The target is a YCII-related domain-containing protein from Bacteroidota.

Target sequence: MKEQYLLIARDGKDAGAEERRLNVRPRHLDKIRELKRSGEFLFGGAILDESGIMRGSMILYEVSDRARLDEILKDEPYISGGVWKDIEIVPFRLAKTDF

Starting binder sequence: SEEEEFERIAKLLLEQYKKYGKFLSEELREKYKEKIEKAVEEKDLDEAMKLLQLVMRDVFESPKMKKFLEKVASKKEREEFEKDFKEVMSLFNH

Folding the sequences together gives this model.
Amino acid sequence: MKEQYLLIARDGKDAGAEERRLNVRPRHLDKIRELKRSGEFLFGGAILDESGIMRGSMILYEVSDRARLDEILKDEPYISGGVWKDIEIVPFRLAKTDF
Amino acid sequence: SEEEEFERIAKLLLEQYKKYGKFLSEELREKYKEKIEKAVEEKDLDEAMKLLQLVMRDVFESPKMKKFLEKVASKKEREEFEKDFKEVMSLFNH
């Protein structure tokens, strides 16, 4: 049985936050590519401010259990690099659409 | 390919810097000039992407651009900057 978790993360509000995200971003993208190959990343994107600048992230993970998500997050460059300062994780069920 | 993407991003970066760099402080303009030249010489896609966002963000927030948009710019010039700014920011989704 696979479990879905929605991560909503907010970057820091300090003056260096935007550049910090941009510096770490290549390593984050590498991790996302890895998780896409393993089927553990379903989709995600940037949370934007009103000007369209990235200020956070939303990611839907699909994993075997919460322990696997915790392992993934230990290796998350936006966490280890101090990009995400506020993280919320909730169990999730992606809606199905029959079109 | 990655090389084709670099050429597209580098072209856009150079165009935006040429077009809007005058709204940056002299210090920032020189800093970005040096970083852009290095990124282009090294064909560093990640750095070119980073510089593209940072240049446009710094232009958007600069006092010179704010005064220009509020007091000098025509409707067409305001719309063009808004379009260019949105185009750049739409490249960033992670």

All structures and binding outcomes here are predictions drawn from a modelled interface, not measurements.

## Round 1: Asp46Leu

Asp46Leu replaces an acidic residue in the binder's helix 3 that rests against target Pro26. The variant's predicted affinity sinks far below that of the starting design, which remains the working design. No reliable bound arrangement emerges. Leucine might seem a natural partner for a proline ring, so the contact alone does not explain the loss.

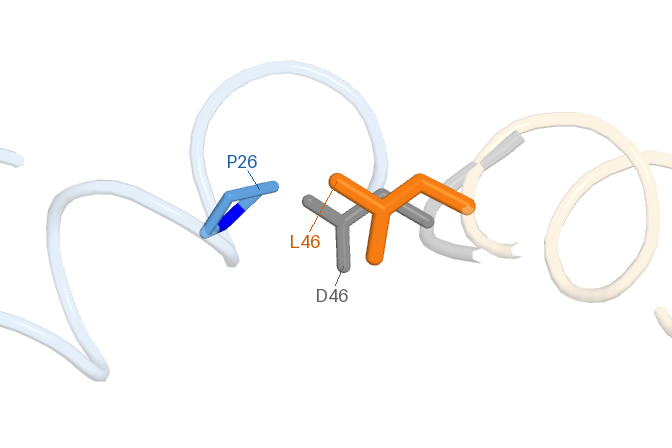
Asp46Leu beside target Pro26, with the old side chain in gray, the new one in orange and target residues in blue. Each close-up shows one of several predicted models, with close polar atoms joined by dashes; the description keeps to bonds found in a majority of the models.

## Round 2: Phe85Tyr

Phe85Tyr adds a hydroxyl to a helix 5 ring that lies against target Ser51 and Ile53. The predicted effect on binding is a large improvement, and the variant becomes the working design.

In place of that packing, Tyr85 hydrogen-bonds to the backbone of target Ser51, which probably anchors the helix to this target loop. Elsewhere, binder Gln53 now touches target Ile53 and the backbone of binder Leu91 bonds to target Arg25, while binder Leu54 loses contact with target Glu19.

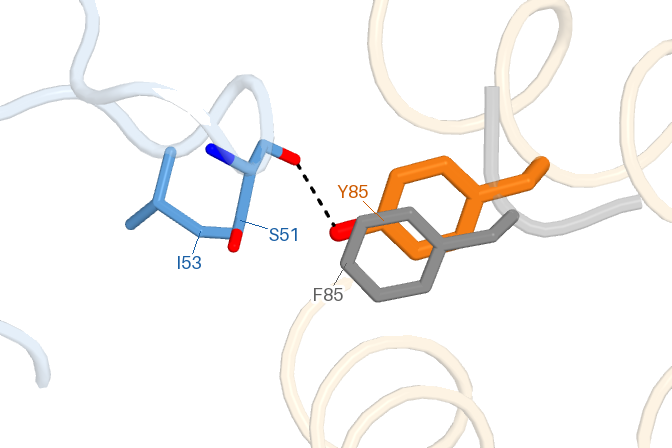
Phe85Tyr with target Ser51 and Ile53.

## Round 3: Asn93Asp

Asn93Asp puts a negative charge in the binder's C-terminal loop, where Asn93 shares a backbone-to-backbone hydrogen bond with Ala46 in a target strand. Interaction with the target is expected to be strongly disfavoured, and the edit is dropped.

The binder can no longer be placed with confidence. Aspartate could make the same backbone bond, so its charge is the likelier problem, perhaps because it is costly to shield from water.

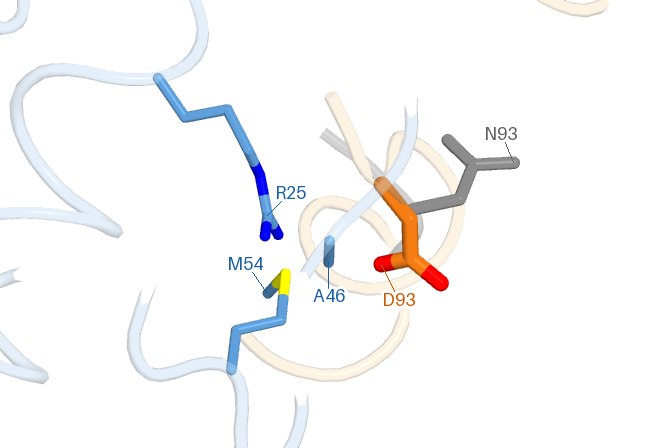
Asn93Asp with target Arg25, Ala46 and Met54.

## Round 4: Tyr85Leu

The binder is changed by Tyr85Leu, which swaps the ring bonded to the target's Ser51 backbone for a branched aliphatic group. What follows is a severe predicted impairment of binding, so Tyr85 stays. No convincing complex forms in the model. Leucine is shorter and has no hydroxyl, which probably leaves this part of the binder unanchored.

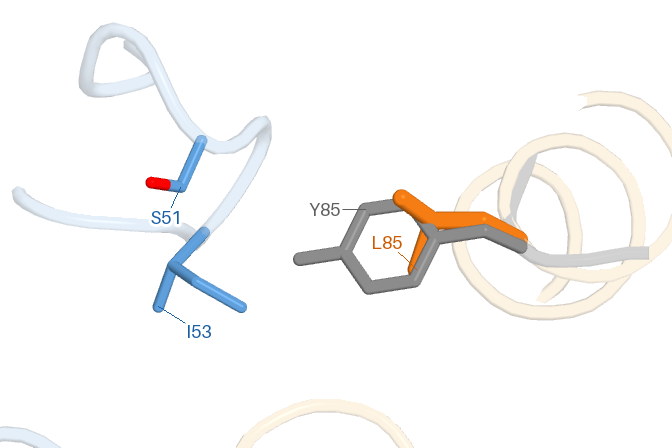
Tyr85Leu laid onto the working design's pose, near target Ser51 and Ile53.

## Round 5: Tyr85Phe and Met89Phe

Two edits fall in helix 5: Tyr85Phe removes the hydroxyl bonded to target Ser51, and Met89Phe places a ring where methionine touches target Ile53. With both applied, predicted binding is greatly reduced, and neither is kept.

The variant has no dependable docked position. Undoing round 2 could explain much of the decline. However, the starting design does form an interface with Phe85, which suggests that the rigid ring at 89 also fits poorly.

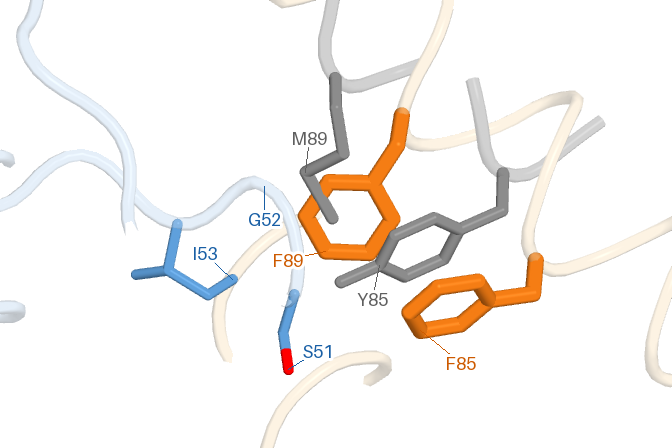
Tyr85Phe and Met89Phe with target Ser51, Gly52 and Ile53.

## Round 6: Lys50Asp

Lys50Asp reverses a charge in helix 3. The lysine lies along target Glu19 and Leu22, forming a salt bridge with the former and a hydrogen bond with target Asn23. The variant's computed affinity falls far below that of the working design, which keeps Lys50.

How the variant would dock is unresolved. Aspartate is probably too short to preserve those contacts, and it would face Glu19 with a like charge.

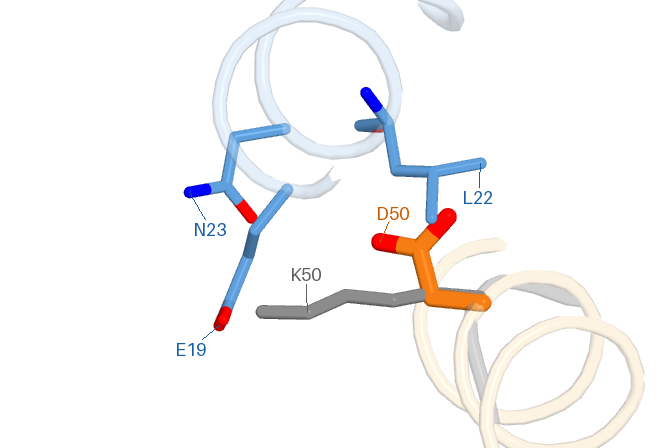
Lys50Asp laid onto the working design's pose, with target Glu19, Leu22 and Asn23.

## Round 7: Met89Leu

Met89Leu exchanges the helix 5 side chain touching target Ile53 for another hydrophobic one. Judged against the working design, the predicted effect on binding is about neutral, and Met89 is retained. Leu89 still meets Ile53 and also reaches target Gly52. A nonpolar side chain of moderate size seems sufficient here, with no special need for sulfur.

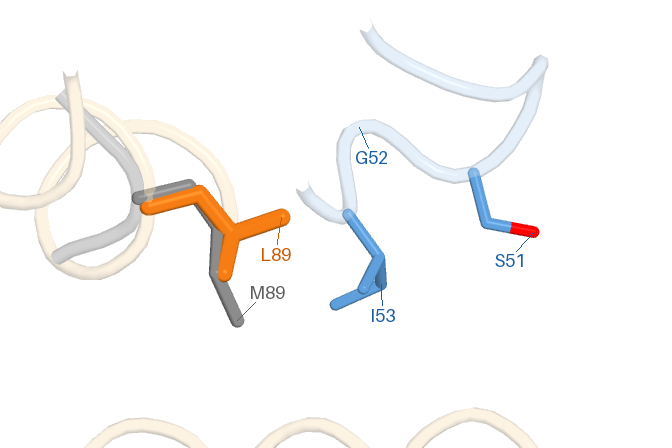
Met89Leu beside target Ser51, Gly52 and Ile53.

## Round 8: Tyr85Met and His94Leu

Tyr85Met replaces the hydrogen-bonding partner of target Ser51, and His94Leu changes the binder's last residue. His94 nestles against target Leu29 and Phe41, while its backbone bonds to target Arg25 and Tyr78. Under this variant, interaction is predicted to be heavily disfavoured, and both edits are discarded.

No trustworthy binding mode is found. Losing the Tyr85 hydroxyl could be enough to explain the decline, so the effect of Leu94 alone remains unknown.

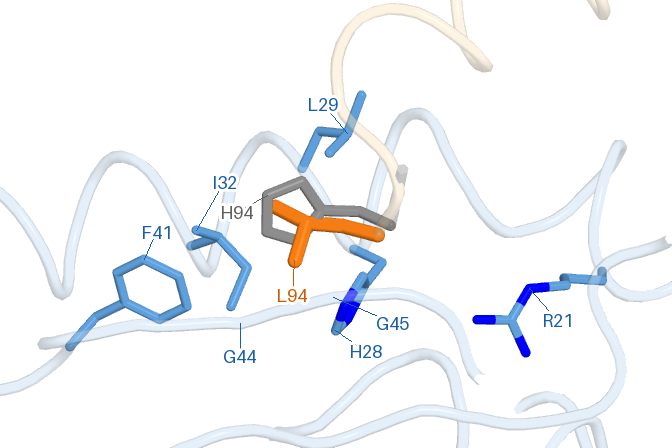
His94Leu among target residues including His28, Leu29, Ile32 and Phe41.

## Round 9: Phe92Leu

Phe92Leu shrinks a residue in the binder's terminal loop that sits on target Leu22 and Met54. A large impairment of modelled binding follows, and the working design keeps Phe92.

Leu92 touches target Arg25 and Met54 but misses Leu22. Binder Gln53 also loses its hydrogen bond to target Glu18 and its contact with target Ile53, and binder Leu91 gives up its backbone bond to Arg25. The ring probably fills a space that helps hold neighbouring contacts in position.

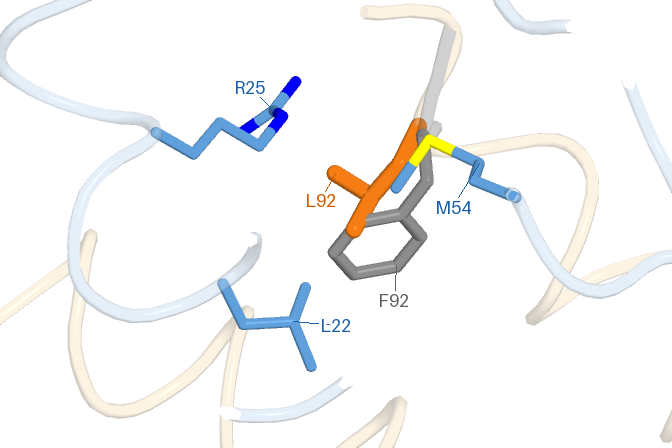
Phe92Leu with target Leu22, Arg25 and Met54.

## Round 10: Gln53Asn

Gln53Asn shortens a helix 3 side chain that hydrogen-bonds to target Glu18 and leans on target Leu22 and Ile53. With this edit applied, binding is expected to be reduced, so it is not carried forward.

Asn53 keeps only the Leu22 contact, apparently because it is too short to reach the other partners. Binder Lys50 also comes away from target Leu22, while binder Phe92 gains contact with target Arg25.

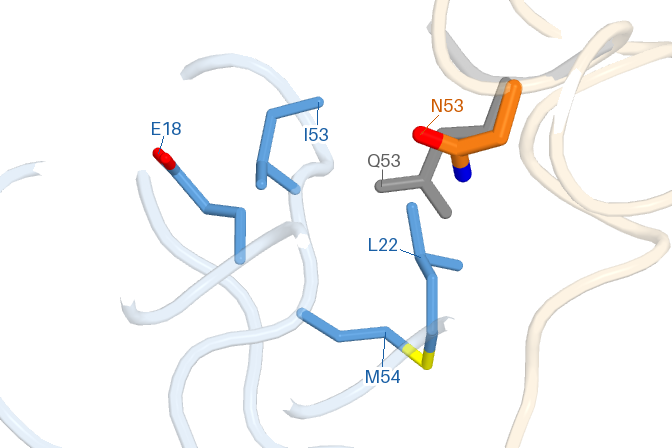
Gln53Asn with target Glu18, Leu22, Ile53 and Met54.

## Round 11: Gln53Tyr and Asn93Thr

Gln53Tyr puts a ring where glutamine meets target Glu18, Leu22 and Ile53, and Asn93Thr alters the loop residue whose backbone pairs with target Ala46. Predicted affinity rises above that of the working design, and both edits are adopted.

Tyr53 lies across target Leu22, Ile53 and Met54, trading the Glu18 hydrogen bond for one to the Met54 backbone. Thr93 preserves the Ala46 pairing. Target Arg25 gains contact with binder Phe92 but loses its bond to binder Leu91, and binder Arg57 stops packing against Glu18 while keeping their salt bridge. The tyrosine's new contacts offer a plausible explanation, but this round cannot separate the two edits.

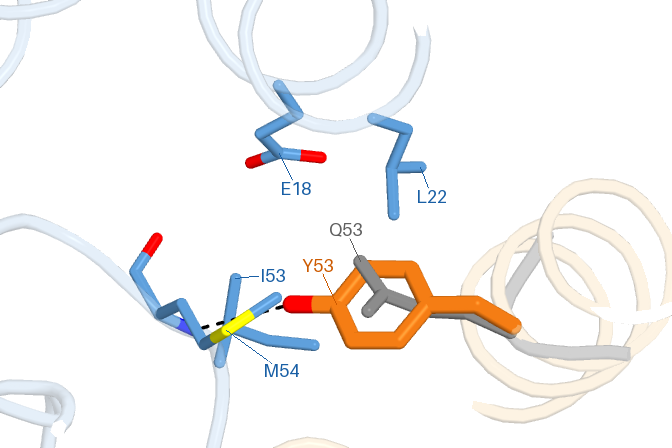
Gln53Tyr with target Glu18, Leu22, Ile53 and Met54.

## Round 12: Glu82Lys

Glu82Lys reverses the charge of a helix 5 residue that has no lasting contact with the target. The computed effect on binding is essentially neutral, and the working design is unchanged. Lys82 does not engage the target either, which is probably why its charge matters little.

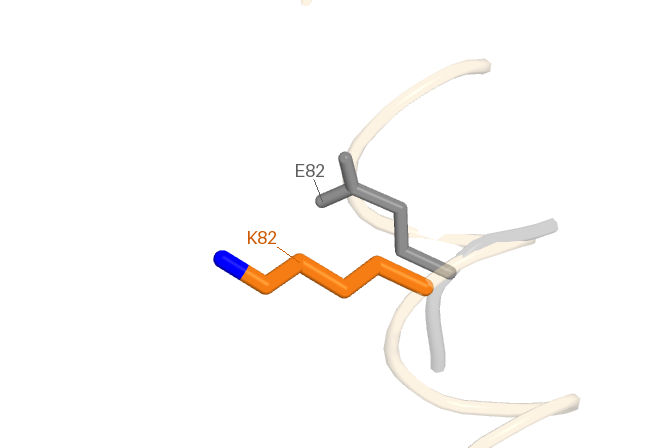
Glu82Lys, with no target residue near enough to be drawn.

## Round 13: Phe92Ile

Phe92Ile introduces a beta-branched side chain where the loop's ring now touches target Leu22, Arg25 and Met54. Interaction is predicted to be strongly disfavoured, and Phe92 stays.

Like leucine, Ile92 keeps Arg25 and Met54 but loses Leu22. The loop also rearranges: the backbone of binder Thr93 bonds to target Arg25 instead of Ala46, and binder His94 switches its backbone bond from Arg25 to target Arg21 and touches target Gly44. This suggests that the ring helps seat the whole tail.

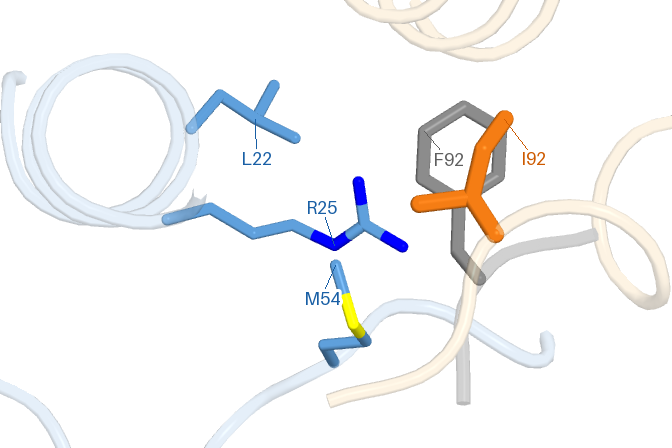
Phe92Ile with target Leu22, Arg25 and Met54.

## Round 14: Tyr53Phe

The binder is changed by Tyr53Phe, which removes the hydroxyl from a side chain that covers target Leu22, Ile53 and Met54 and bonds to the Met54 backbone. The predicted result is a major impairment of binding, so Tyr53 is kept.

Phe53 still touches target Leu22 and Ile53 but loses both the bond and the packing with Met54. Since only the hydroxyl differs, that hydrogen bond is probably central to the tyrosine's contribution.

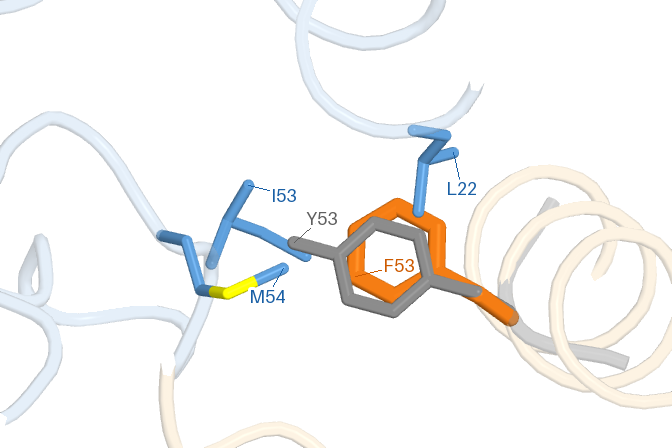
Tyr53Phe with target Leu22, Ile53 and Met54.

## Round 15: Lys50Tyr and Phe92Met

Lys50Tyr replaces the helix 3 lysine that engages target Glu19, Leu22 and Asn23, while Phe92Met replaces the loop's ring on target Leu22, Arg25 and Met54. With the pair applied, modelled binding is sharply reduced, and neither edit is retained.

The complex is too uncertain for contacts to be read. Losing the salt bridge, the ring at 92 or both could be responsible.

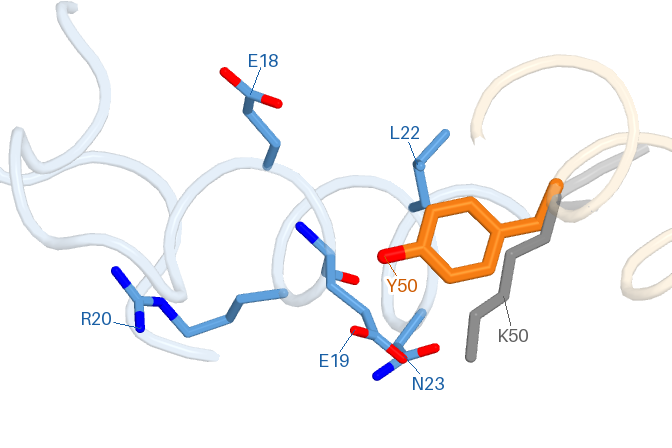
Lys50Tyr laid onto the working design's pose, near target residues including Glu19, Leu22 and Asn23.

## Round 16: Tyr85Thr

Tyr85Thr substitutes a smaller hydroxyl-bearing residue for the one bonded to the target's Ser51 backbone. Expected affinity drops far below that of the working design, and the edit is set aside.

Thr85 makes no persistent contact, and binder Tyr53 and Arg57 both lose touch with target Ile53. A hydroxyl alone seems insufficient: it probably needs the length of the tyrosine ring to reach the target loop.

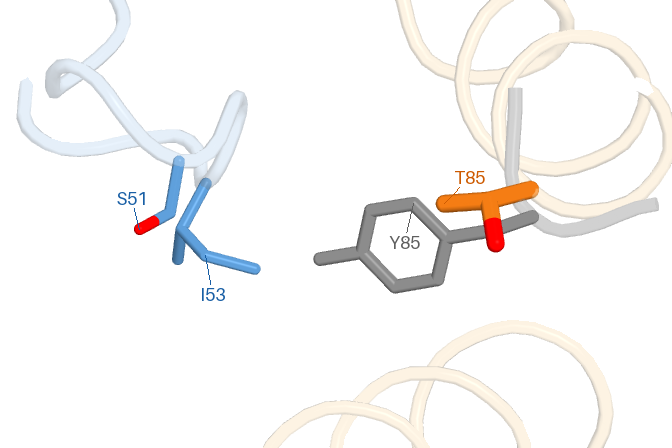
Tyr85Thr with target Ser51 and Ile53.

## Round 17: Glu61Arg

Glu61Arg reverses the charge of a helix 3 residue that has no lasting contact with the target. The predicted effect on binding is an improvement, and the variant becomes the working design.

Arg61 forms a salt bridge with target Glu18, which also pairs with binder Arg57. It comes close to the like charge of target Arg55 as well, but the attraction appears to outweigh that repulsion.

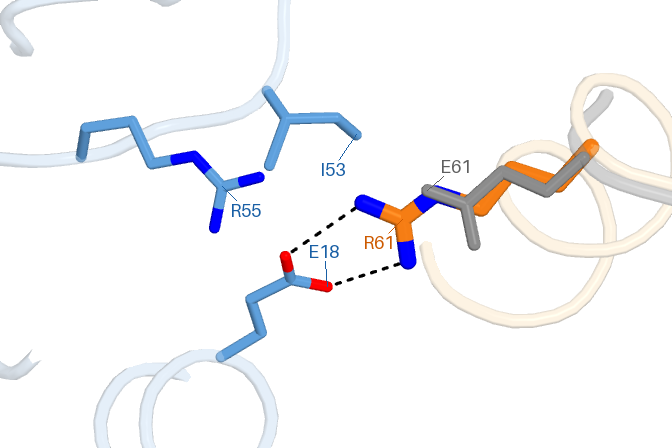
Glu61Arg with target Glu18, Ile53 and Arg55.

## Round 18: Phe92Leu

Phe92Leu is now made in a binder carrying Tyr53, Arg61 and Thr93, replacing the ring that contacts target Leu22, Arg25 and Met54. Interaction is expected to be disfavoured, and the edit is not kept.

Leu92 again holds Arg25 and Met54 without reaching Leu22, and binder Met89 separates from target Ile53. The predicted penalty is smaller than in round 9, perhaps because the intervening edits support the interface.

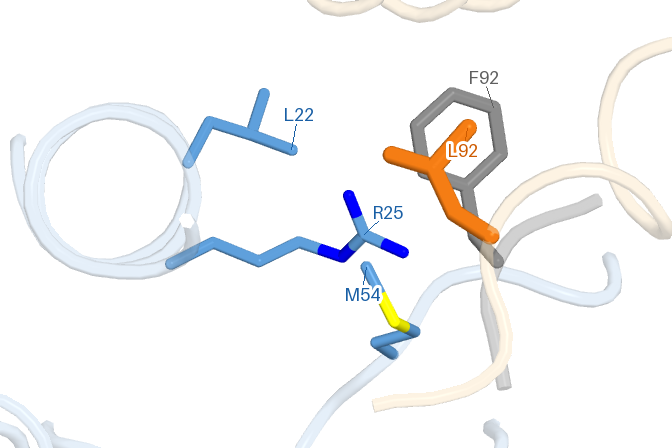
Phe92Leu beside target Leu22, Arg25 and Met54.

## The final design and what the predictions favour

The best design is the one from round 17, carrying Gln53Tyr, Glu61Arg, Phe85Tyr and Asn93Thr. It is predicted to bind far better than the starting design, and its interface is modelled with confidence.

Final binder sequence: SEEEEFERIAKLLLEQYKKYGKFLSEELREKYKEKIEKAVEEKDLDEAMKLLYLVMRDVFRSPKMKKFLEKVASKKEREEFEKDYKEVMSLFTH

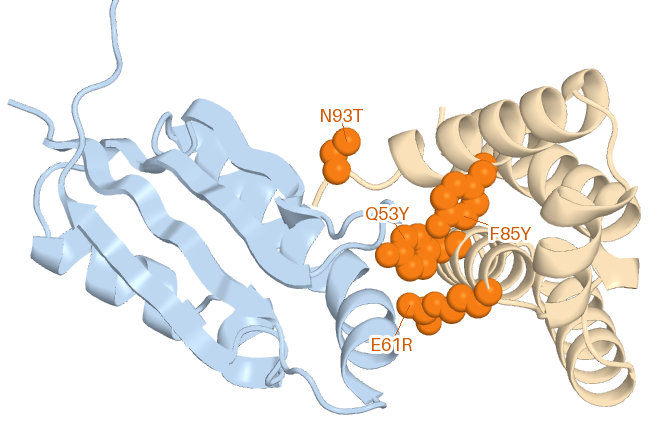
The final complex, with the target in pale blue, the binder in pale orange and side chains that differ from the start as orange spheres.

The predictions favour tyrosines at binder positions 53 and 85, whose hydroxyls reach the target backbone at Met54 and Ser51 respectively. Phenylalanine is much poorer at either site, and none of the shorter side chains tried is a good substitute. Along helix 3, they favour long, positive side chains facing the target's acidic helix: Lys50 for target Glu19, and Arg61 for target Glu18, alongside the unedited Arg57.

In the binder's tail, they favour phenylalanine at 92, spanning target Leu22, Arg25 and Met54, and a neutral polar residue at 93, whose backbone pairs with target Ala46. Binder His94 fits against target Leu29 and Phe41, though it is never edited alone. There is some freedom at binder position 89, which accepts methionine or leucine, and at 82, which accepts either charge.

The choices to avoid in the binder, on these predictions, are aspartate at 50 or 93, leucine at 46, aliphatic replacements at 85 or 92, and probably phenylalanine at 89.